Client: My target is a head decoration protein from Pseudomonadota: MASRDLYNNVGLTHAVSPAVLTATNTSAAIDLAGFEGATVVITTGAIAGSGNFTPKLTHSDTSGGTYTDVAAADLIGSFPAVLAADTAYKVGYKGAKQFVKTVLTLNSGTSIAASAVIVKSHARSKPVA

My starting design is a 63-residue minibinder: SEEEKEMIEYKIEEVIKLHRLPLKVLNEMEKEGMPDMPRMKEKAREVAEEKLKELREELKAVQ

Computed backbone of the complex, before any changes:
């Protein structure tokens, strides 16, 4: 039986569910299998206690392996050095590894409200009318 | 305590705000022709609602 649940293998995964972060956050491994591209969307709310967080993306060929920083050549756009409050960021991933993790590193201060999603896409897909 | 209640209420307000910001970016991507955006928006809403449910349960526990 075809149903909305079987049809809804959507390409959006939360790397960071909406939360007030008080420490460095490293996401679970996010599997890009079946998709040729991914976009990281980071959104922020309030900063408290001068919370200073630096975002990055890491990647690996294996889910449980060693993750390394994604080089600028494998990104579309760039991450800021420090996340601002009440802001949205969109950065594309064009690297060839199967798994990614987001890292929001607490450098100093208390907290930031944040969420992060990975929007997956096929590179060969075209918009339809 | 009152401090605990205020912190949880702060978190609730921020989660509500954080739901709106991802939706804004998803709307931009839809204008660029990315397929299946209504389902992606629904998924984002579901995750935010689950987080709000957890926070509201925490709030009840400290009342």
């Amino acid at each position: 039986m075809a149903s909305r649940d079987l049809y809804n293998n959507v390409g959006l995964t939360h790397a960071v569910s909406p939360a007030v972060l008080t420490a460095t956050n490293t996401s679970a491994a996010i599997d890009l299998a079946g998709f040729e591209g991914a976009t990281v969307v980071i959104t922020t709310g309030a900063i408290a206690g001068s919370g200073n967080f630096t975002p990055k993306l890491t990647h690996s060929d294996t889910s449980g392996g060693t993750y390394t920083d994604v080089a600028a050549a494998d990104l579309i756009g760039s991450f800021p050095a420090v996340l601002a409050a009440d802001t949205a960021y969109k950065v594309g991933y064009k690297g060839a590894k199967q798994f990614v993790k987001t890292v929001l590193t607490l450098n100093s201060g208390t907290s930031i409200a944040a969420s992060a999603v990975i929007v997956k896409s096929h590179a060969r897909s075209k918009p339809v009318a | 305590s009152e401090e605990e209640k205020e912190m949880i209420e702060y978190k609730i307000e921020e989660v509500i705000k954080l739901h709106r910001l991802p939706l804004k970016v998803l709307n931009e991507m839809e204008k660029e022709g990315m397929p299946d955006m209504p389902r992606m928006k629904e998924k984002a809403r579901e995750v935010a609602e689950e987080k709000l449910k957890e926070l509201r349960e925490e709030l009840k526990a400290v009342q």

How does it sit on the target?

Consultant: Every structure and outcome here is predicted, and none is measured. The binder's first helix lies across the target's strands. Binder Tyr10, Lys11 and Glu14 gather around target Val20, while binder Val15 and Leu18 meet target Pro18. Further along, binder Leu21, Pro22, Val25, Leu26 and Met29 cover a surface including target Thr43, Val41, Leu12 and Val119. Binder Lys17 and Glu32 form salt bridges with target Asp86 and Lys90, respectively. The second helix adds contacts around target Leu12 and His14.

Client: With that design as the reference, what does E14V+R39Q do?

Consultant: The modelled interaction gets much weaker. Binder Glu14 rests against target Val20, Ala46 and Ala113 and hydrogen-bonds to the Ala46 backbone, whereas binder Arg39, in the second helix, only grazes the target. The mutant has no reliable placement. Losing that hydrogen bond may matter, but the two changes cannot be separated here.

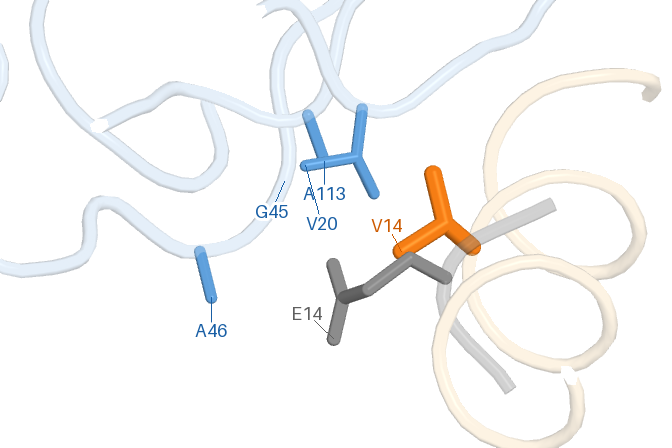
E14V is shown with the old side chain gray, the new one orange, and target Val20, Gly45, Ala46 and Ala113 blue. In every panel, a dashed line is a polar contact in that particular model; the text follows the consensus of the predictions, so the two can differ.

Client: And E14I alone?

Consultant: By the model, it is much less likely to bind. No dependable pose remains. Isoleucine is nonpolar and branches near the backbone, so it probably cannot reproduce glutamate's polar contact with target Ala46.

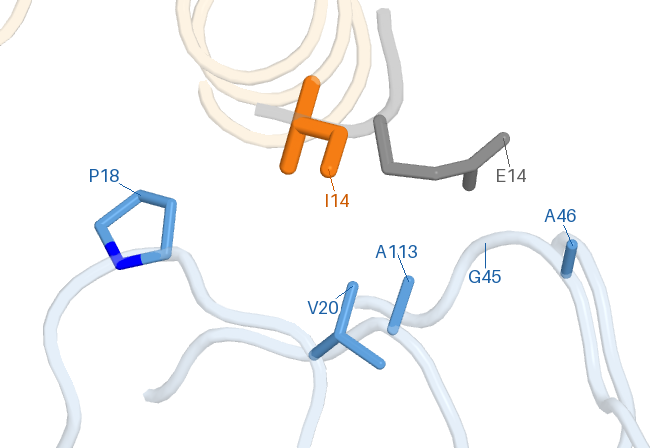
E14I appears beside target Pro18, Val20, Ala46 and Ala113.

Client: What about M29D?

Consultant: The predicted interaction weakens sharply. Binder Met29 lies against target Thr39, Lys90 and Val119, and the mutant cannot be placed with confidence. Despite the nearby lysine, a short, charged aspartate is plausibly a poor substitute for a long hydrophobic chain.

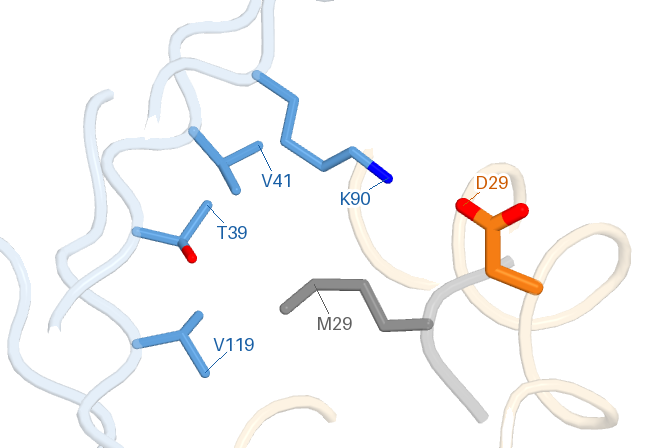
M29D is laid onto the earlier pose, near target Thr39, Val41, Lys90 and Val119.

Client: How does L18F fare?

Consultant: It is far less likely to bind, according to the model. Binder Leu18 nestles among target Pro18, Thr43, Thr44, Ala113 and Ala114. With phenylalanine the pose is uncertain, perhaps because the rigid ring is too bulky for that space.

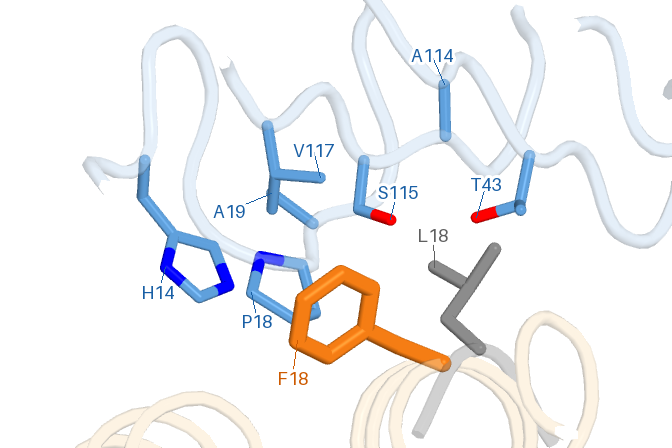
L18F is overlaid on the earlier pose, with target Pro18, Thr43, Ala114 and Ser115.

Client: What happens with E14D+L18P?

Consultant: The computed interaction becomes much weaker, with no trustworthy pose. Aspartate shortens the reach toward target Ala46, while proline replaces leucine's packing surface and may distort the helix. Either change could be responsible.

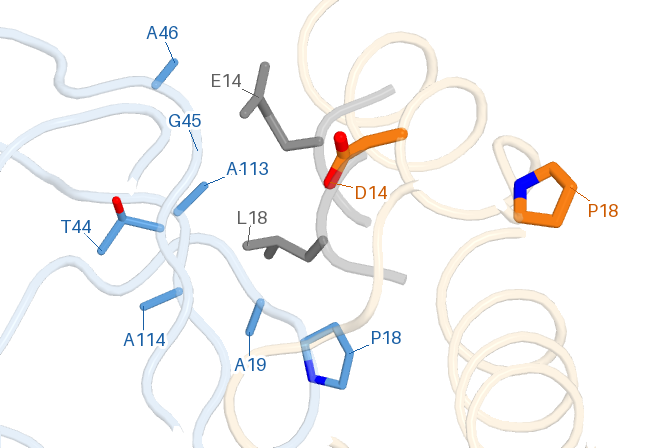
E14D+L18P is laid onto the earlier pose, beside target Pro18, Thr44, Ala46 and Ala113.

Client: And V15W?

Consultant: Binding becomes much less likely in the model. Binder Val15 touches target Pro18, and tryptophan leaves the binder's position unresolved. My inference is that the helix passes too close to this target loop for such a large ring.

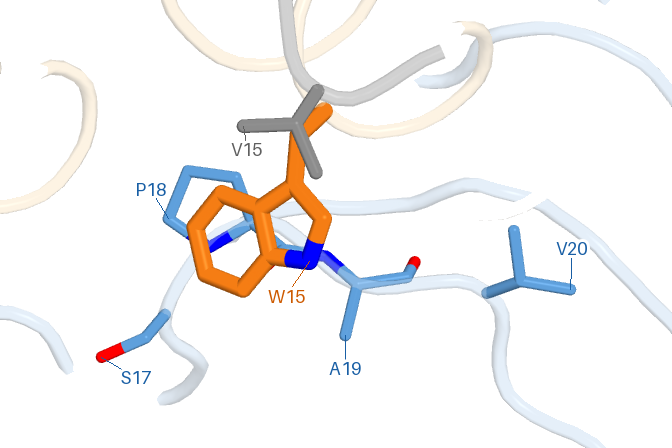
V15W is superimposed on the earlier pose, by target Ser17, Pro18, Ala19 and Val20.

Client: What does L18N give?

Consultant: A weaker modelled interaction. Leucine's packing around target Pro18 and Ala113 gives way to an uncertain pose. Asparagine is roughly similar in size but polar, which suggests that this site prefers a hydrophobic side chain.

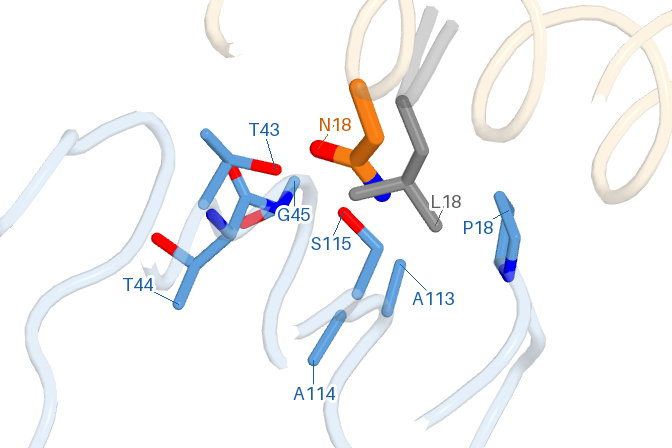
L18N is shown among target Pro18, Thr43, Thr44, Ala113 and Ala114.

Client: How about E14Q?

Consultant: This mutant is more likely to bind, by the model, and becomes the reference. Binder Gln14 keeps glutamate's contacts with target Val20, Ala46 and Ala113, including the backbone hydrogen bond, so the contacts alone do not explain the gain. A neutral amide may be easier to bury, while retaining the reach and polarity that valine and isoleucine lack.

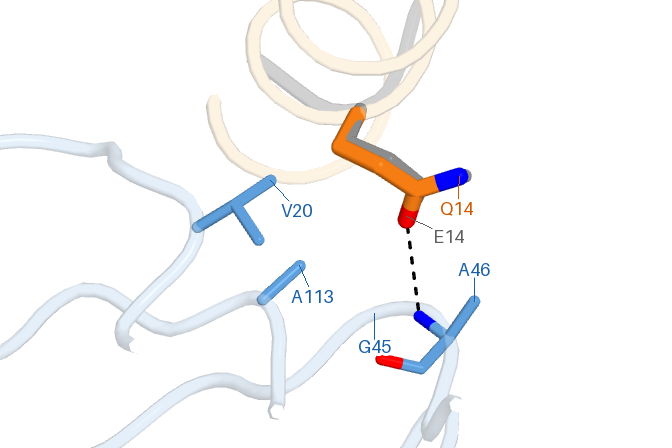
E14Q is drawn with target Val20, Gly45, Ala46 and Ala113.

Client: With Gln14 carried forward, what does Y10M do?

Consultant: It makes the predicted interaction much weaker. Binder Tyr10 covers target Val20 and Ala46, and methionine yields no reliable arrangement. A flexible chain may be unable to replace the broad aromatic face.

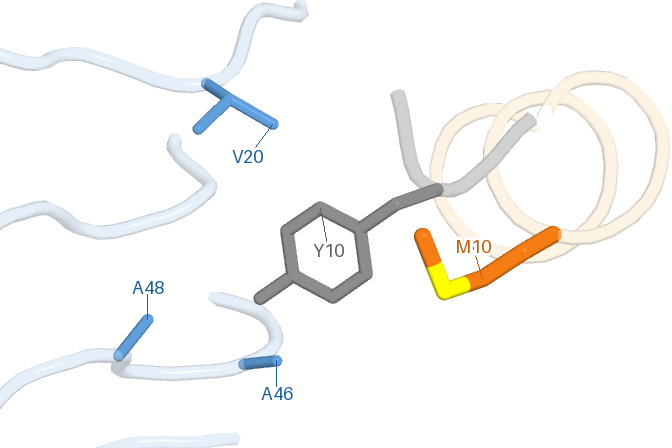
Y10M appears near target Val20, Ala46 and Ala48.

Client: And L18K?

Consultant: The model makes it far less likely to bind and gives no settled pose. Lysine would bring a charge to leucine's place beside target Pro18, Ala113 and Ala114, where shedding water is probably costly.

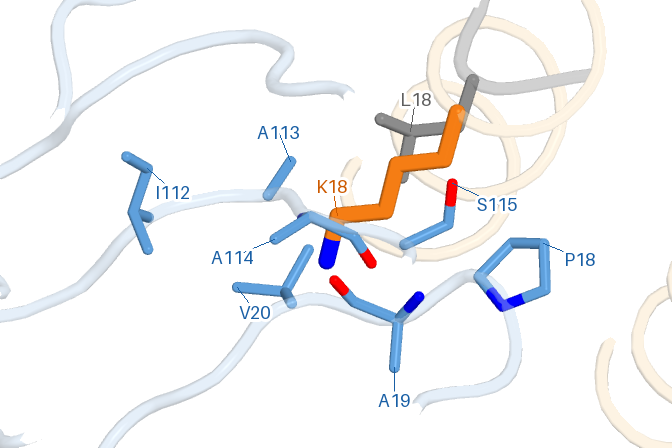
L18K is laid onto the earlier pose, with target Pro18, Val20, Ala113 and Ala114.

Client: What does L18F do alongside Gln14?

Consultant: The modelled interaction again gets much weaker. This time there is a pose: binder Phe18 retains target Pro18, Thr44, Ala113 and Ala114 but trades Thr43 for Gly45. Binder Met34, in the connecting loop, also loses the contact it has with target Val119 in the reference. The ring may shift how the binder sits.

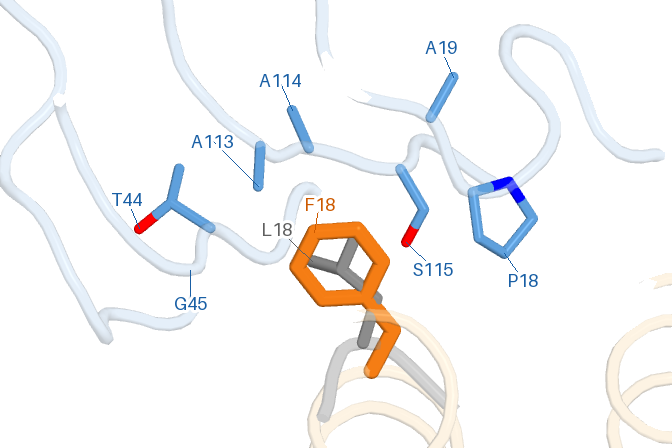
L18F is shown against target Pro18, Thr44, Gly45, Ala113 and Ala114.

Client: What about L18N+R39K?

Consultant: That pair is much less likely to bind in the prediction, and its placement is unclear. In the reference, binder Arg39 hydrogen-bonds to the backbone of target Tyr7 and touches target Asn8. Lysine may not preserve this, but L18N is unfavorable by itself in the starting design, so lysine's share is unknown.

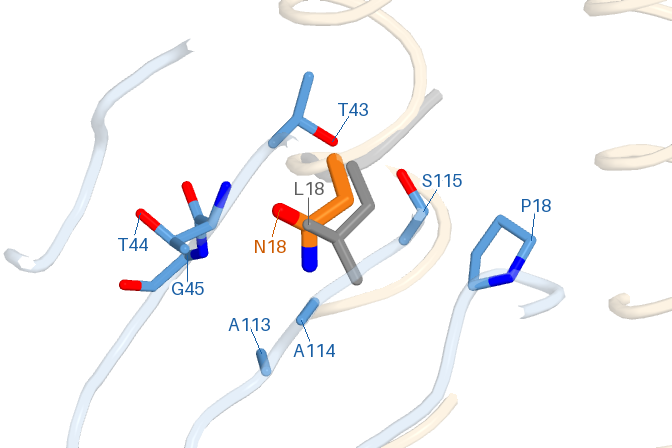
The L18N change is drawn beside target Pro18, Thr43, Ala113 and Ala114.

Client: How does L26V compare?

Consultant: The computed interaction is weaker. Binder Leu26 reaches target Leu12, whereas valine holds no consistent contact, presumably because it is shorter. Elsewhere, binder Lys17 picks up target Gly45, and binder Met34 loses target Val119.

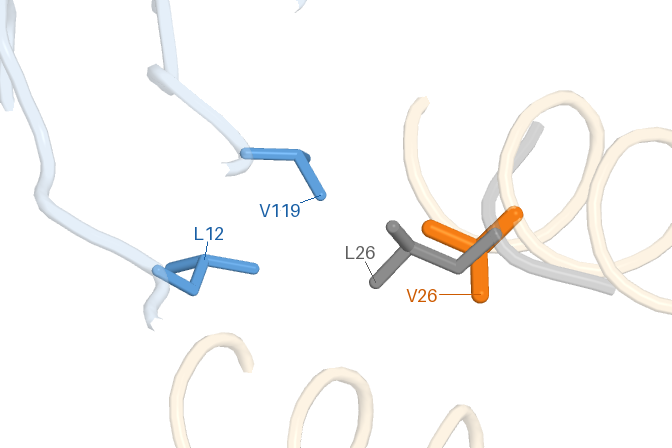
L26V appears with target Leu12 and Val119.

Client: And K17Y?

Consultant: Less likely to bind, by the model. Binder Lys17 forms a salt bridge with target Asp86. Tyrosine hydrogen-bonds to that aspartate and leans on both it and target Gly45, but this apparently does not repay the loss of the charge pair.

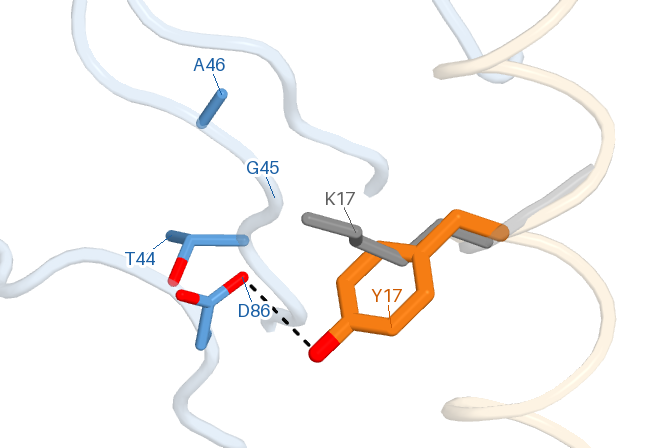
K17Y is shown near target Thr44, Gly45, Ala46 and Asp86.

Client: What comes of K11W+L18W?

Consultant: A much weaker predicted interaction, with no convincing pose. Binder Lys11 normally touches target Val20, and binder Leu18 fills the space beside target Pro18. Crowding at position 18 would agree with the phenylalanine mutants, although neither tryptophan is tested alone.

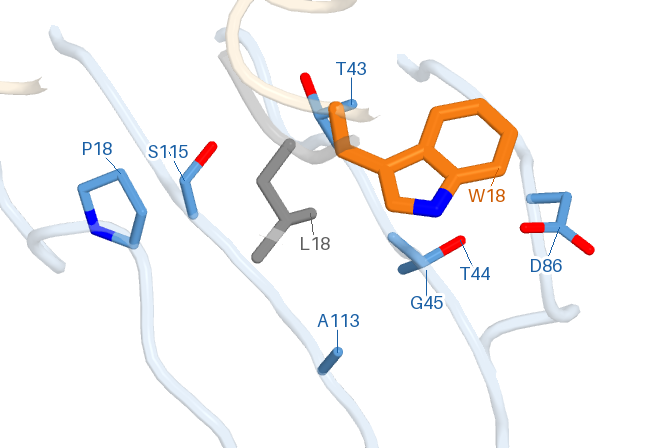
L18W is overlaid on the earlier pose, among target Pro18, Thr43, Thr44 and Ala113.

Client: What about L18M?

Consultant: The modelled interaction is essentially unchanged, so the reference keeps leucine. Methionine touches the same target residues: Pro18, Thr43, Thr44, Ala113 and Ala114. A flexible hydrophobic chain of similar volume seems to be tolerated.

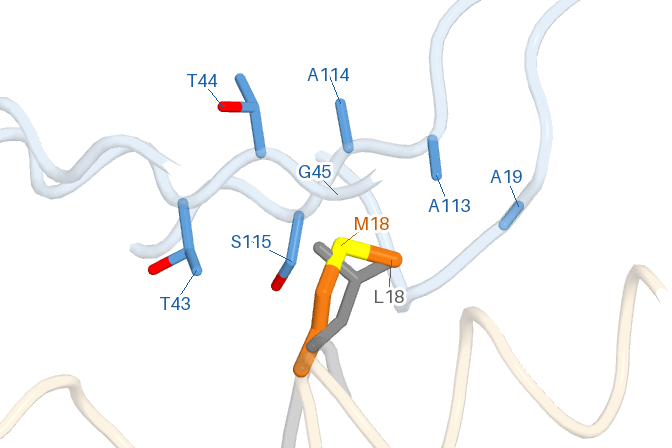
L18M is drawn with target Thr43, Thr44, Ala113 and Ala114.

Client: And L18I+L23E?

Consultant: The predicted interaction gets stronger, and both changes enter the reference. Binder Ile18 keeps target Pro18, Ala113 and Ala114, gives up Thr43 and Thr44, and gains Ser115. Binder position 23 has no lasting target contact as either leucine or glutamate. This mutant alone cannot assign the credit.

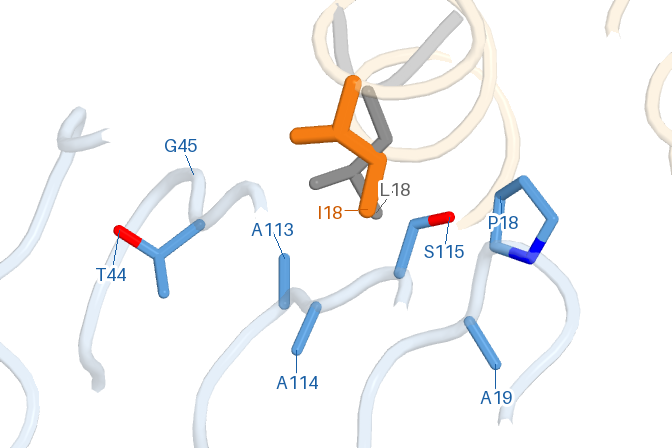
L18I appears beside target Pro18, Ala113, Ala114 and Ser115.

Client: What does I18L do, with Glu23 retained?

Consultant: It is less likely to bind, by the model, so Ile18 stays. Leucine recovers target Thr43 and Thr44 and loses Ser115. This isolates a benefit from isoleucine in the Glu23 background. Since the two side chains have the same volume, shape is the likely reason.

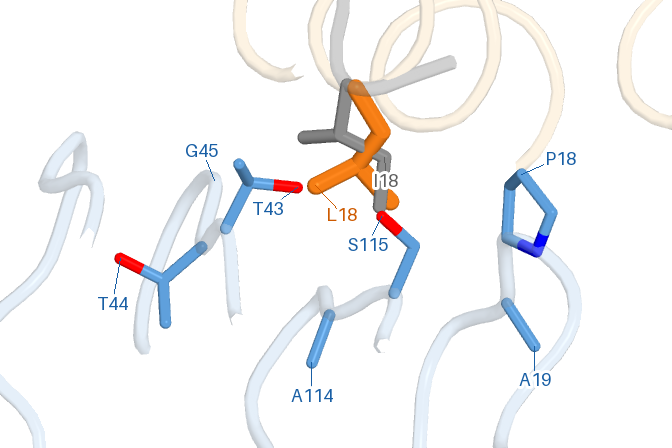
I18L is shown with target Pro18, Thr43, Thr44, Ala114 and Ser115.

Client: How does P22L fare?

Consultant: The modelled interaction gets much stronger, making this the reference. Binder Pro22 touches target Thr43 and Ala88, while leucine spans target Val41, Thr43 and Val117. Binder Ile18 gains a backbone hydrogen bond with target Thr43 and contact with Thr44, and binder Leu21 also meets that Thr43, though binder Val47 loses target Ser17. Leucine probably covers the hydrophobic patch better, and removing proline may let the helix settle more regularly.

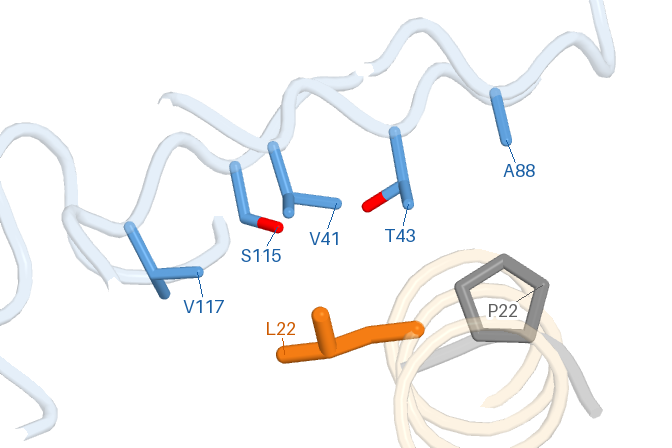
P22L is drawn among target Val41, Thr43, Ala88, Ser115 and Val117.

Client: Which design is best overall?

Consultant: The one carrying E14Q+L18I+P22L+L23E: SEEEKEMIEYKIEQVIKIHRLLEKVLNEMEKEGMPDMPRMKEKAREVAEEKLKELREELKAVQ

By the model, it is much more likely to bind than the starting design, and its interface is predicted with confidence.

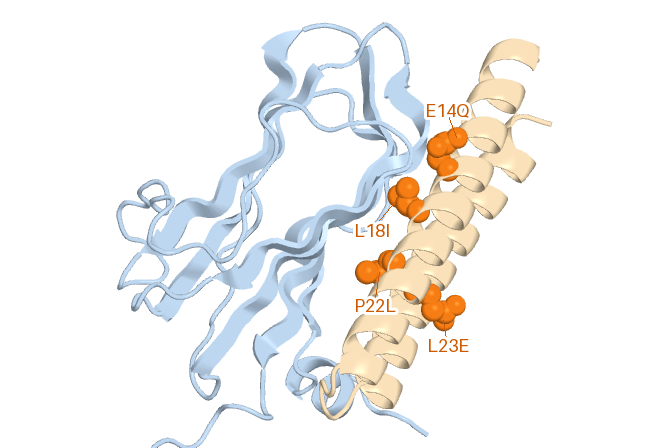
The whole final complex shows the target pale blue, the binder pale orange, and the side chains from E14Q+L18I+P22L+L23E as orange spheres.

Client: So what does this target want from a binder?

Consultant: The predictions favor a closely fitting helix with medium-sized hydrophobic side chains at its center. At binder position 18, beside target Pro18 and Ala113, isoleucine is preferred, with leucine and methionine tolerated. At binder position 22, leucine is favored over proline against target Val41 and Val117. Binder position 14 does best with glutamine, neutral yet able to hydrogen-bond to the backbone of target Ala46.

Around these, the predictions favor keeping the binder's aromatic Tyr10, compact Val15, longer hydrophobic Leu26 and Met29, and Lys17 paired with target Asp86. The final model also has binder Glu32 paired with target Lys90 and the second helix against target Tyr7, Val10 and Leu12, though no mutant isolates those contributions.

They argue against aromatic, polar or charged residues at binder position 18, branched nonpolar ones at 14 and a bulky ring at 15. They also discourage shortening binder Leu26, putting aspartate at 29, or trading the salt bridge at 17 for tyrosine's hydrogen bond.